The target was a lipocalin/cytosolic fatty-acid binding domain-containing protein from Bruchini: MVQIAGKYKLEKHENFLELLKQQGVPEEHAKFANEDKPVLTIEVNGDKIKMTTSESKTKNSVIEYQLGKSIEETITSDHKLNSTAKLDGTTLTIESTAAEGGAKVLTRVYTFTETGLEVIARITRGGSTTEAKHIYKRL

The starting binder was this nanobody: QVQLQESGGGLVQAGGSLRLSCKASGIIFSKSAMTWYRQAPGKERELVALISINGSIRTVDSVKGRFTISRDNVQNTVYLEMNNLKPEDTAVYYCNAFDYETLKEYWGQGTQVTVSS

All structures and binding effects were computational predictions, with nothing measured experimentally.

The first design was I53->S + S56->A in the binder's CDR2, with each chain numbered sequentially. Predicted binding was essentially unchanged. The short serine gave up most of isoleucine's contact with target T58, while alanine kept target K57 and also reached F32. Perhaps the gains and losses balanced. The starting sequence remained the running best.

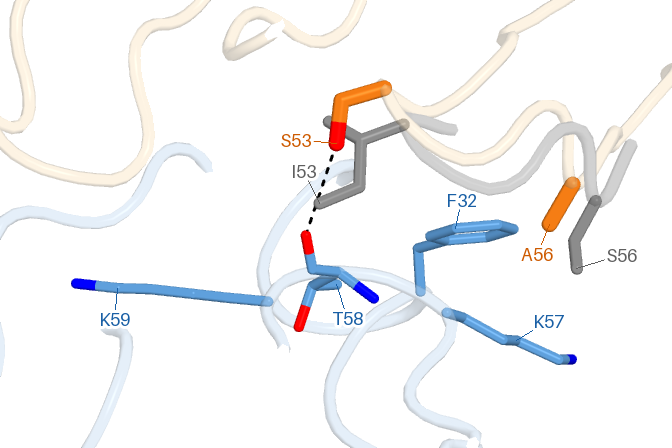
I53->S + S56->A is shown near target F32, K57 and T58, with old side chains gray, new ones orange and target residues blue. Here and below, any dashes link polar atoms that lie close in one sampled model; a bond that most other predictions lack is treated as absent in the text.

Over in CDR3, F98->T + E105->F was computed to be strongly unfavorable. Binder F98 had rested against target V25, P26 and H29, and E105 against P26. The variant could not be placed reliably on the target. Losing the aromatic ring at 98 was a plausible cause, though either substitution could have contributed.

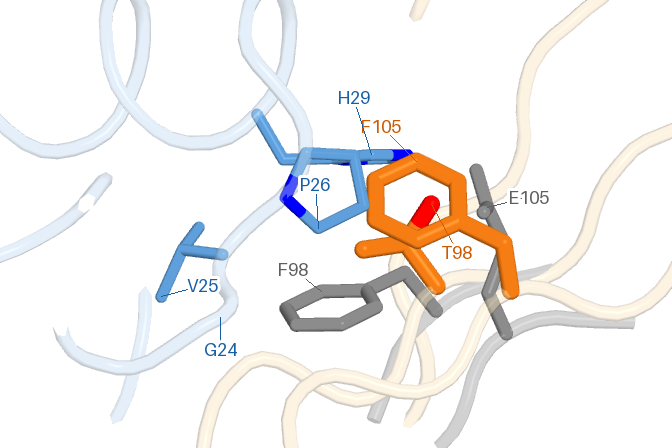
F98->T + E105->F is overlaid on the earlier pose beside target V25, P26 and H29.

With I53->S + N54->L + S56->A, the modelled interaction got stronger. Only N54->L separated this from the first design, so here the leucine made the difference. It traded a hydrogen bond to the backbone of target S56 for packing against T58, and binder E101 gained a salt bridge to target K59. Covering that loop was apparently worth more than the hydrogen bond. All three substitutions entered the running best.

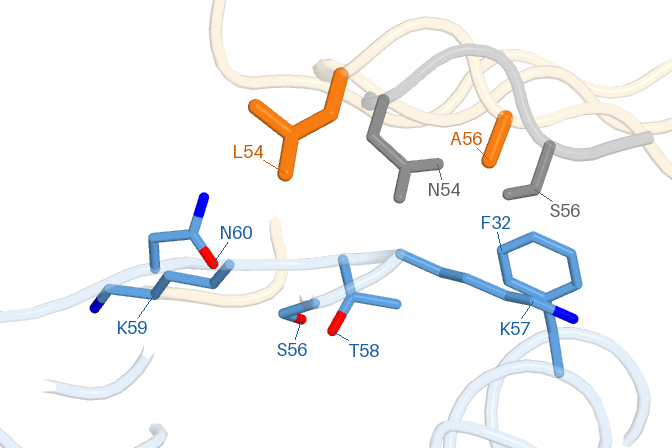
N54->L and S56->A are shown with target F32 and the loop from S56 to N60.

Next, L54->M + Y100->F was predicted to be tolerated, without an advantage. The flexible methionine reached target K57 as well as T58. Phenylalanine lost tyrosine's hydrogen bond to the backbone of target H29, but stayed against H29 and T58 and added V25 and A33. The hydroxyl therefore looked dispensable in this pairing. Neither substitution was kept.

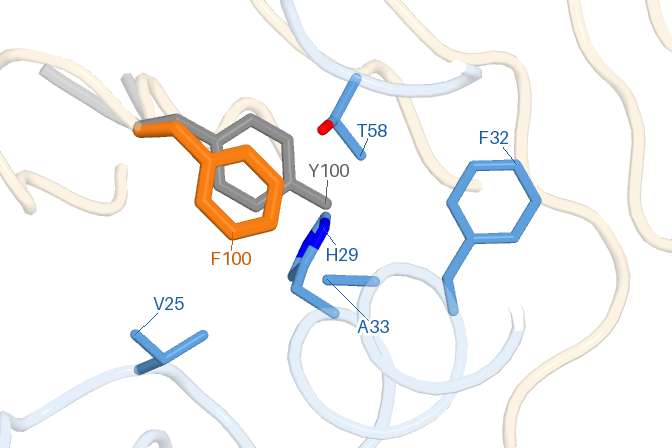
Y100->F is shown among target V25, H29, A33 and T58.

Predicted binding was much weaker for L50->G + S53->D + Y100->W, and no dependable bound arrangement emerged. Glycine removed the side chain that had covered target H29 and F32, aspartate put a charge near target T58, and tryptophan enlarged the ring lying against H29 and T58. A cavity, crowding or both might have been responsible.

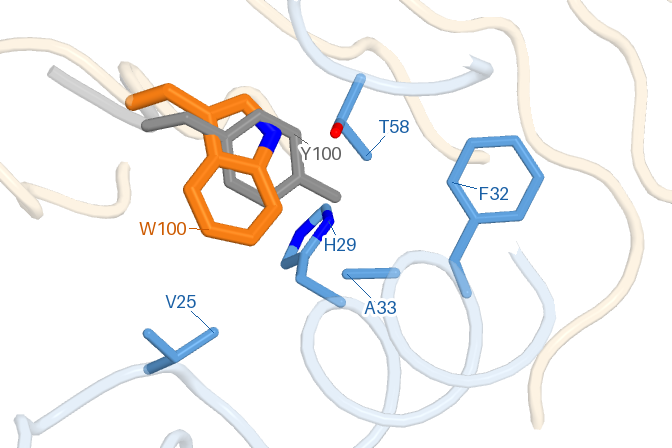
Y100->W is shown with target V25, H29, F32 and T58.

The combination R58->H + F98->N + Y100->T was predicted to be severely damaging. Binder R58 had lain against target F32 and formed a salt bridge with E35, which a shorter, mostly neutral histidine would struggle to reproduce. Both binder rings around target H29 disappeared too. The binder's position became uncertain, and the blame could not be divided.

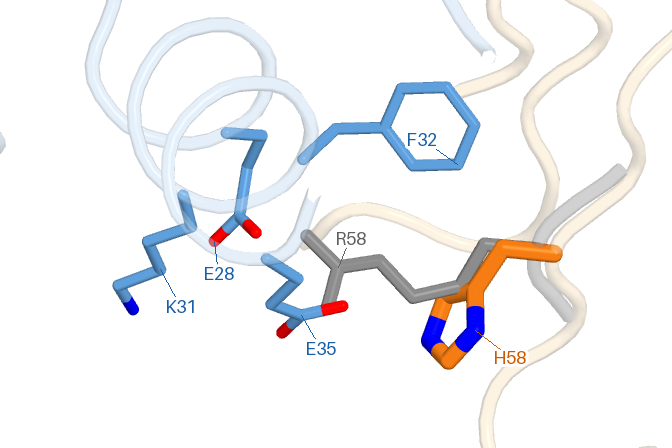
R58->H is superimposed on the earlier pose near target E28, K31, F32 and E35.

R58->P + Y100->T + L103->Y was predicted to weaken binding greatly. Again the arginine facing target E35 and the tyrosine facing target H29 were removed, while the leucine against target T76 became bulkier. Proline may also have disturbed the binder's backbone, but there was no trustworthy complex in which to check.

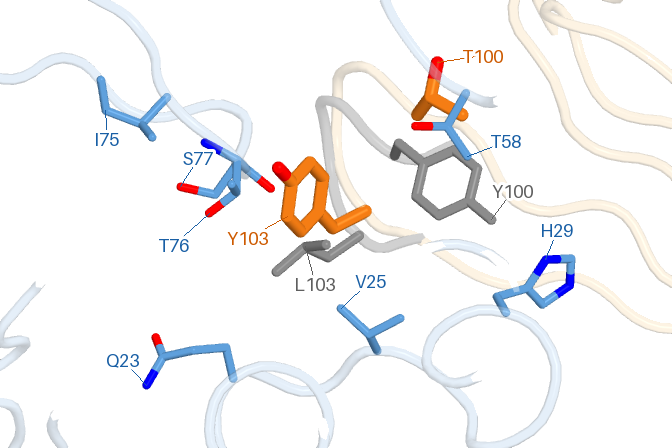
Y100->T and L103->Y are laid onto the earlier pose near target H29, T58 and T76.

For L54->I + A56->I + N96->H, the modelled interaction got much weaker. Binder residue 54 shifted from target T58 to K57, and residue 56 kept its neighbors, target F32 and K57. Histidine at 96 still touched target H29 but lacked asparagine's hydrogen bond to it. That lost bond was one suspect, and the fit of two β-branched side chains in CDR2 was another.

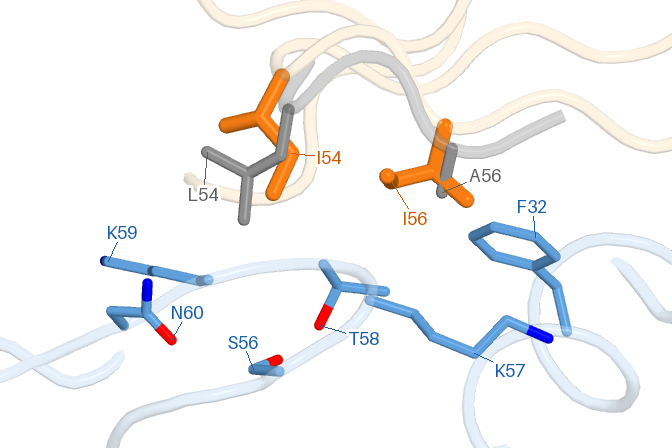
L54->I and A56->I are shown beside target F32, K57 and T58.

Then came S53->T + L54->F, which was computed to be unfavorable. Threonine, like serine, only grazed target T58. Phenylalanine spread across target T58, K59 and N60, but the salt bridge from binder E101 to K59 vanished. The ring may have interfered with that lysine, so that touching more of the target cost a useful charge pair.

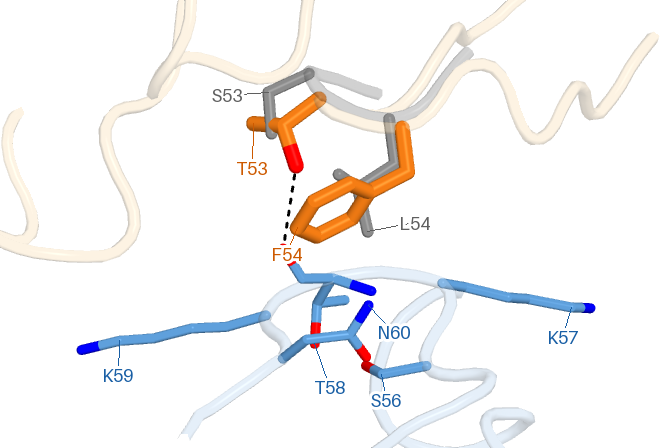
S53->T + L54->F is shown along target T58, K59 and N60.

The pair G55->N + E101->D was predicted to strengthen binding. Binder residue 55 had no persistent target contact before or after. Aspartate did what glutamate had done, forming a salt bridge with target K59 and a backbone-to-backbone hydrogen bond with target S77. So the contacts did not explain the gain, although a shorter acid might lose less freedom on binding. Both substitutions were carried forward.

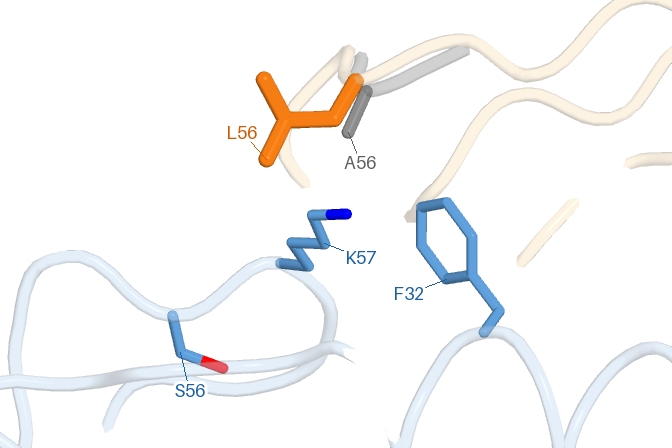
A56->L is shown near target F32, S56 and K57.



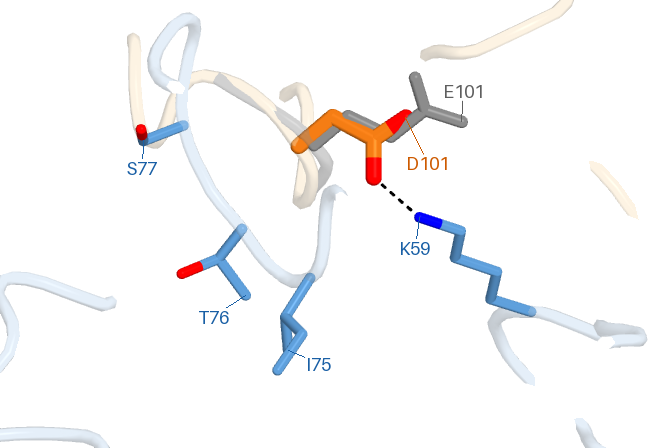
E101->D is shown with target K59, T76 and S77.

Predicted binding was stronger with S32->Y + D99->S, in CDR1 and CDR3. Neither binder position made steady contact with the target in either form, though binder Y100 now reached target A33. An indirect effect on loop shape was possible, but neither substitution could be credited alone. This became the running best.

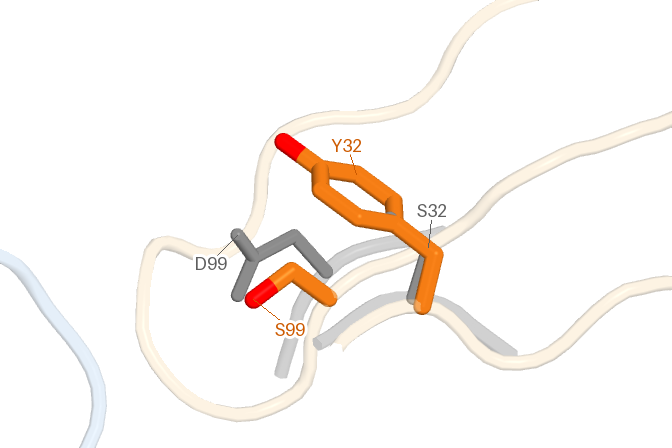
S32->Y + D99->S is shown with no target residue close enough to draw.

Back in CDR2, L50->Q + S52->N + L54->P was computed to be highly unfavorable. Glutamine stayed against target F32 and hydrogen-bonded to H29. Asparagine left F32 and bonded to the backbone of target T58 as well as K57. Proline, however, gave up leucine's whole contact with target S56 through K59. The added hydrogen bonds, and a salt bridge from binder R58 to target E28, apparently could not repay the lost packing or a strained loop.

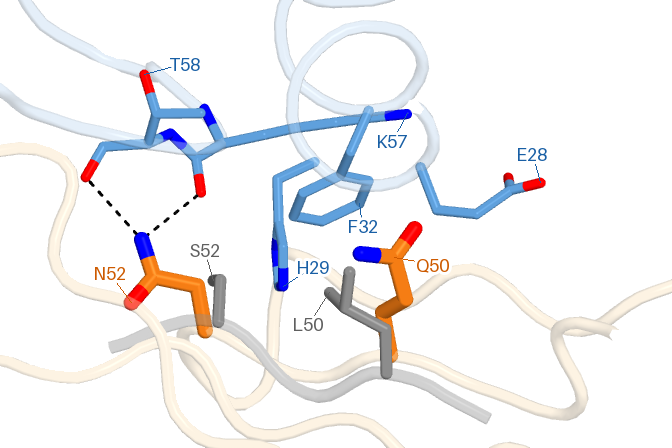
L50->Q and S52->N are shown near target H29, F32, K57 and T58.

With L50->F + F98->V, the modelled interaction got far weaker. Phenylalanine at 50 still met target H29 and F32, while valine at 98 no longer reached target V25. Binder Y100 gained a hydrogen bond to H29, but binder N96 lost its own, and binder Y37 and S52 came away from target E28 and F32, respectively. Moving bulk from one position to the other seemed to upset the fit around this helix.

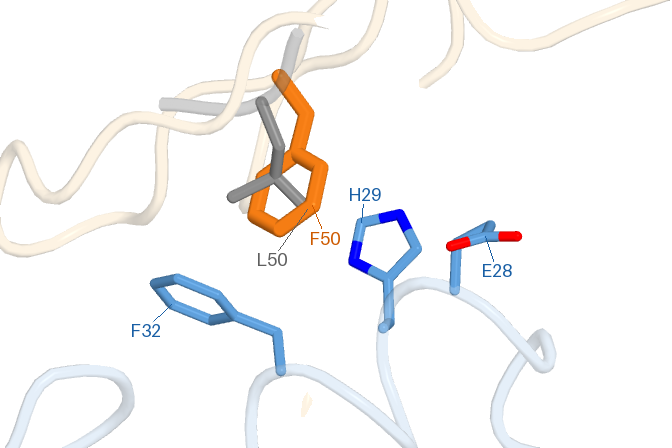
L50->F is shown facing target E28, H29 and F32.

I57->N + F98->N was predicted to be very damaging, and the binding geometry was left unresolved. Binder I57 had only brushed target F32, whereas F98 had covered target V25, P26 and H29. A small polar amide was probably a poor match for that largely nonpolar patch, although I57 might also have supported the binder's own structure.

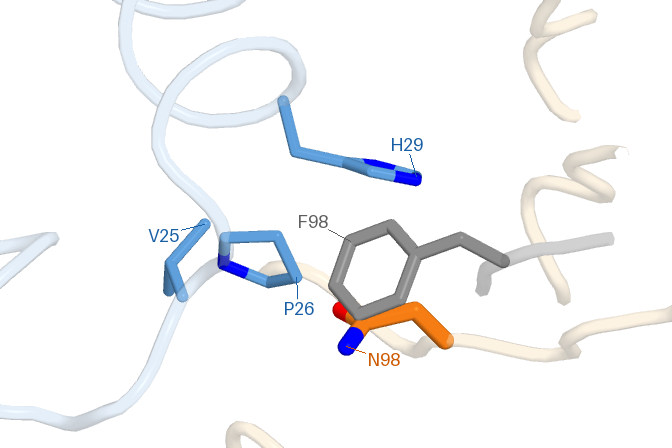
F98->N is shown beside target V25, P26 and H29.

L50->I + F98->W + D101->T left predicted binding about the same. Tryptophan preserved the contacts with target V25, P26 and H29, consistent with a preference for an aromatic ring there. Isoleucine retained target F32 but not H29, and binder A56 slipped off F32. Threonine lost the salt bridge to target K59 yet kept the backbone bond to S77, so the charge was not essential in this combination. The running best stood.

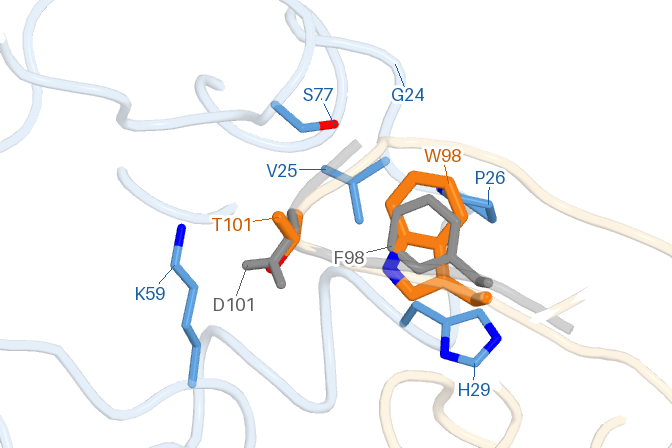
F98->W and D101->T are shown with target V25, P26, H29, K59 and S77.

For A33->L + T102->W, predicted binding was weaker. The new CDR1 leucine pressed against target H29 and F32, where alanine had scarcely reached H29. Binder R58 gained a salt bridge to target E28, but binder L50 lost H29 and A56 lost F32, suggesting competition for space. Tryptophan, despite its size, only skimmed target S77 and D78, much as threonine had.

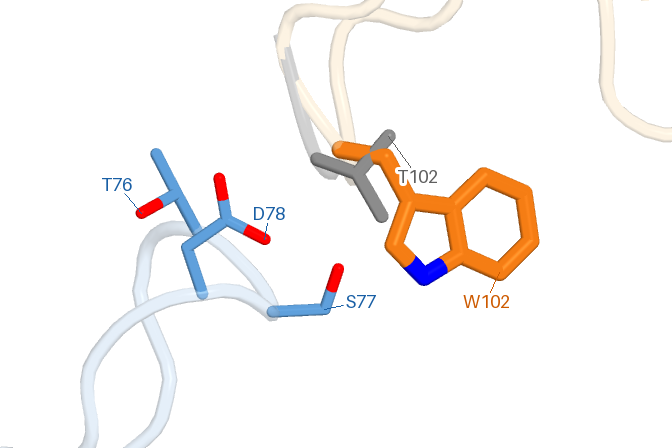
T102->W is shown near target T76, S77 and D78.

R58->Y + Y100->S was predicted to weaken binding. Tyrosine at 58 maintained contact with target F32 but could not form the salt bridge to E35. Serine at 100 lost the backbone hydrogen bond and the packing around target H29, A33 and T58, leaving a faint touch on I75. Binder L54 also left target S56. Any of these losses could have mattered.

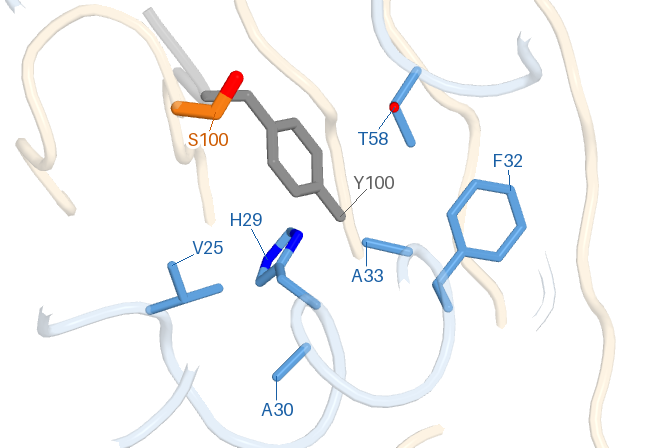
Y100->S is shown among target H29, F32, A33 and T58.

The overall best design thus carried S32->Y + I53->S + N54->L + G55->N + S56->A + D99->S + E101->D, and its predicted binding was much stronger than at the start, with a confidently modelled interface. Its sequence was: QVQLQESGGGLVQAGGSLRLSCKASGIIFSKYAMTWYRQAPGKERELVALISSLNAIRTVDSVKGRFTISRDNVQNTVYLEMNNLKPEDTAVYYCNAFSYDTLKEYWGQGTQVTVSS

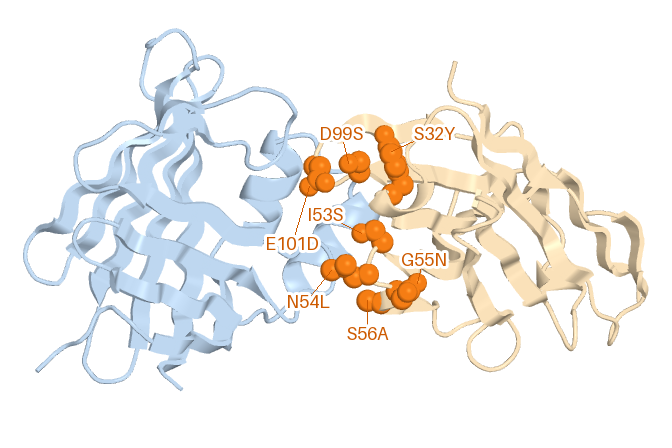
The final complex is shown with the target pale blue, the binder pale orange and side chains that differ from the start as orange spheres.

So what did this target want? The predictions favored a close fit around its helical H29 and F32. That meant aromatic rings at binder positions 98 and 100, a medium aliphatic side chain at 50, and small residues at 52 and 56. In the best design, binder T35 and N96 hydrogen-bonded to H29, and framework Y37 and L47 rested against target E28. Along the target loop from S56 to K59, leucine was favored at binder position 54, with methionine apparently tolerated. Binder R58 and an acid at 101 complemented target E35 and K59, though the acid was replaceable in one combination. Binder Y32, N55 and S99 came with predicted gains despite having no steady target contact.

The predictions argued against small side chains at binder positions 98 or 100, replacing R58 or N96, proline in CDR2, and extra bulk at 33, 50 or 56. Those warnings all came from combined substitutions, so each remained an inference.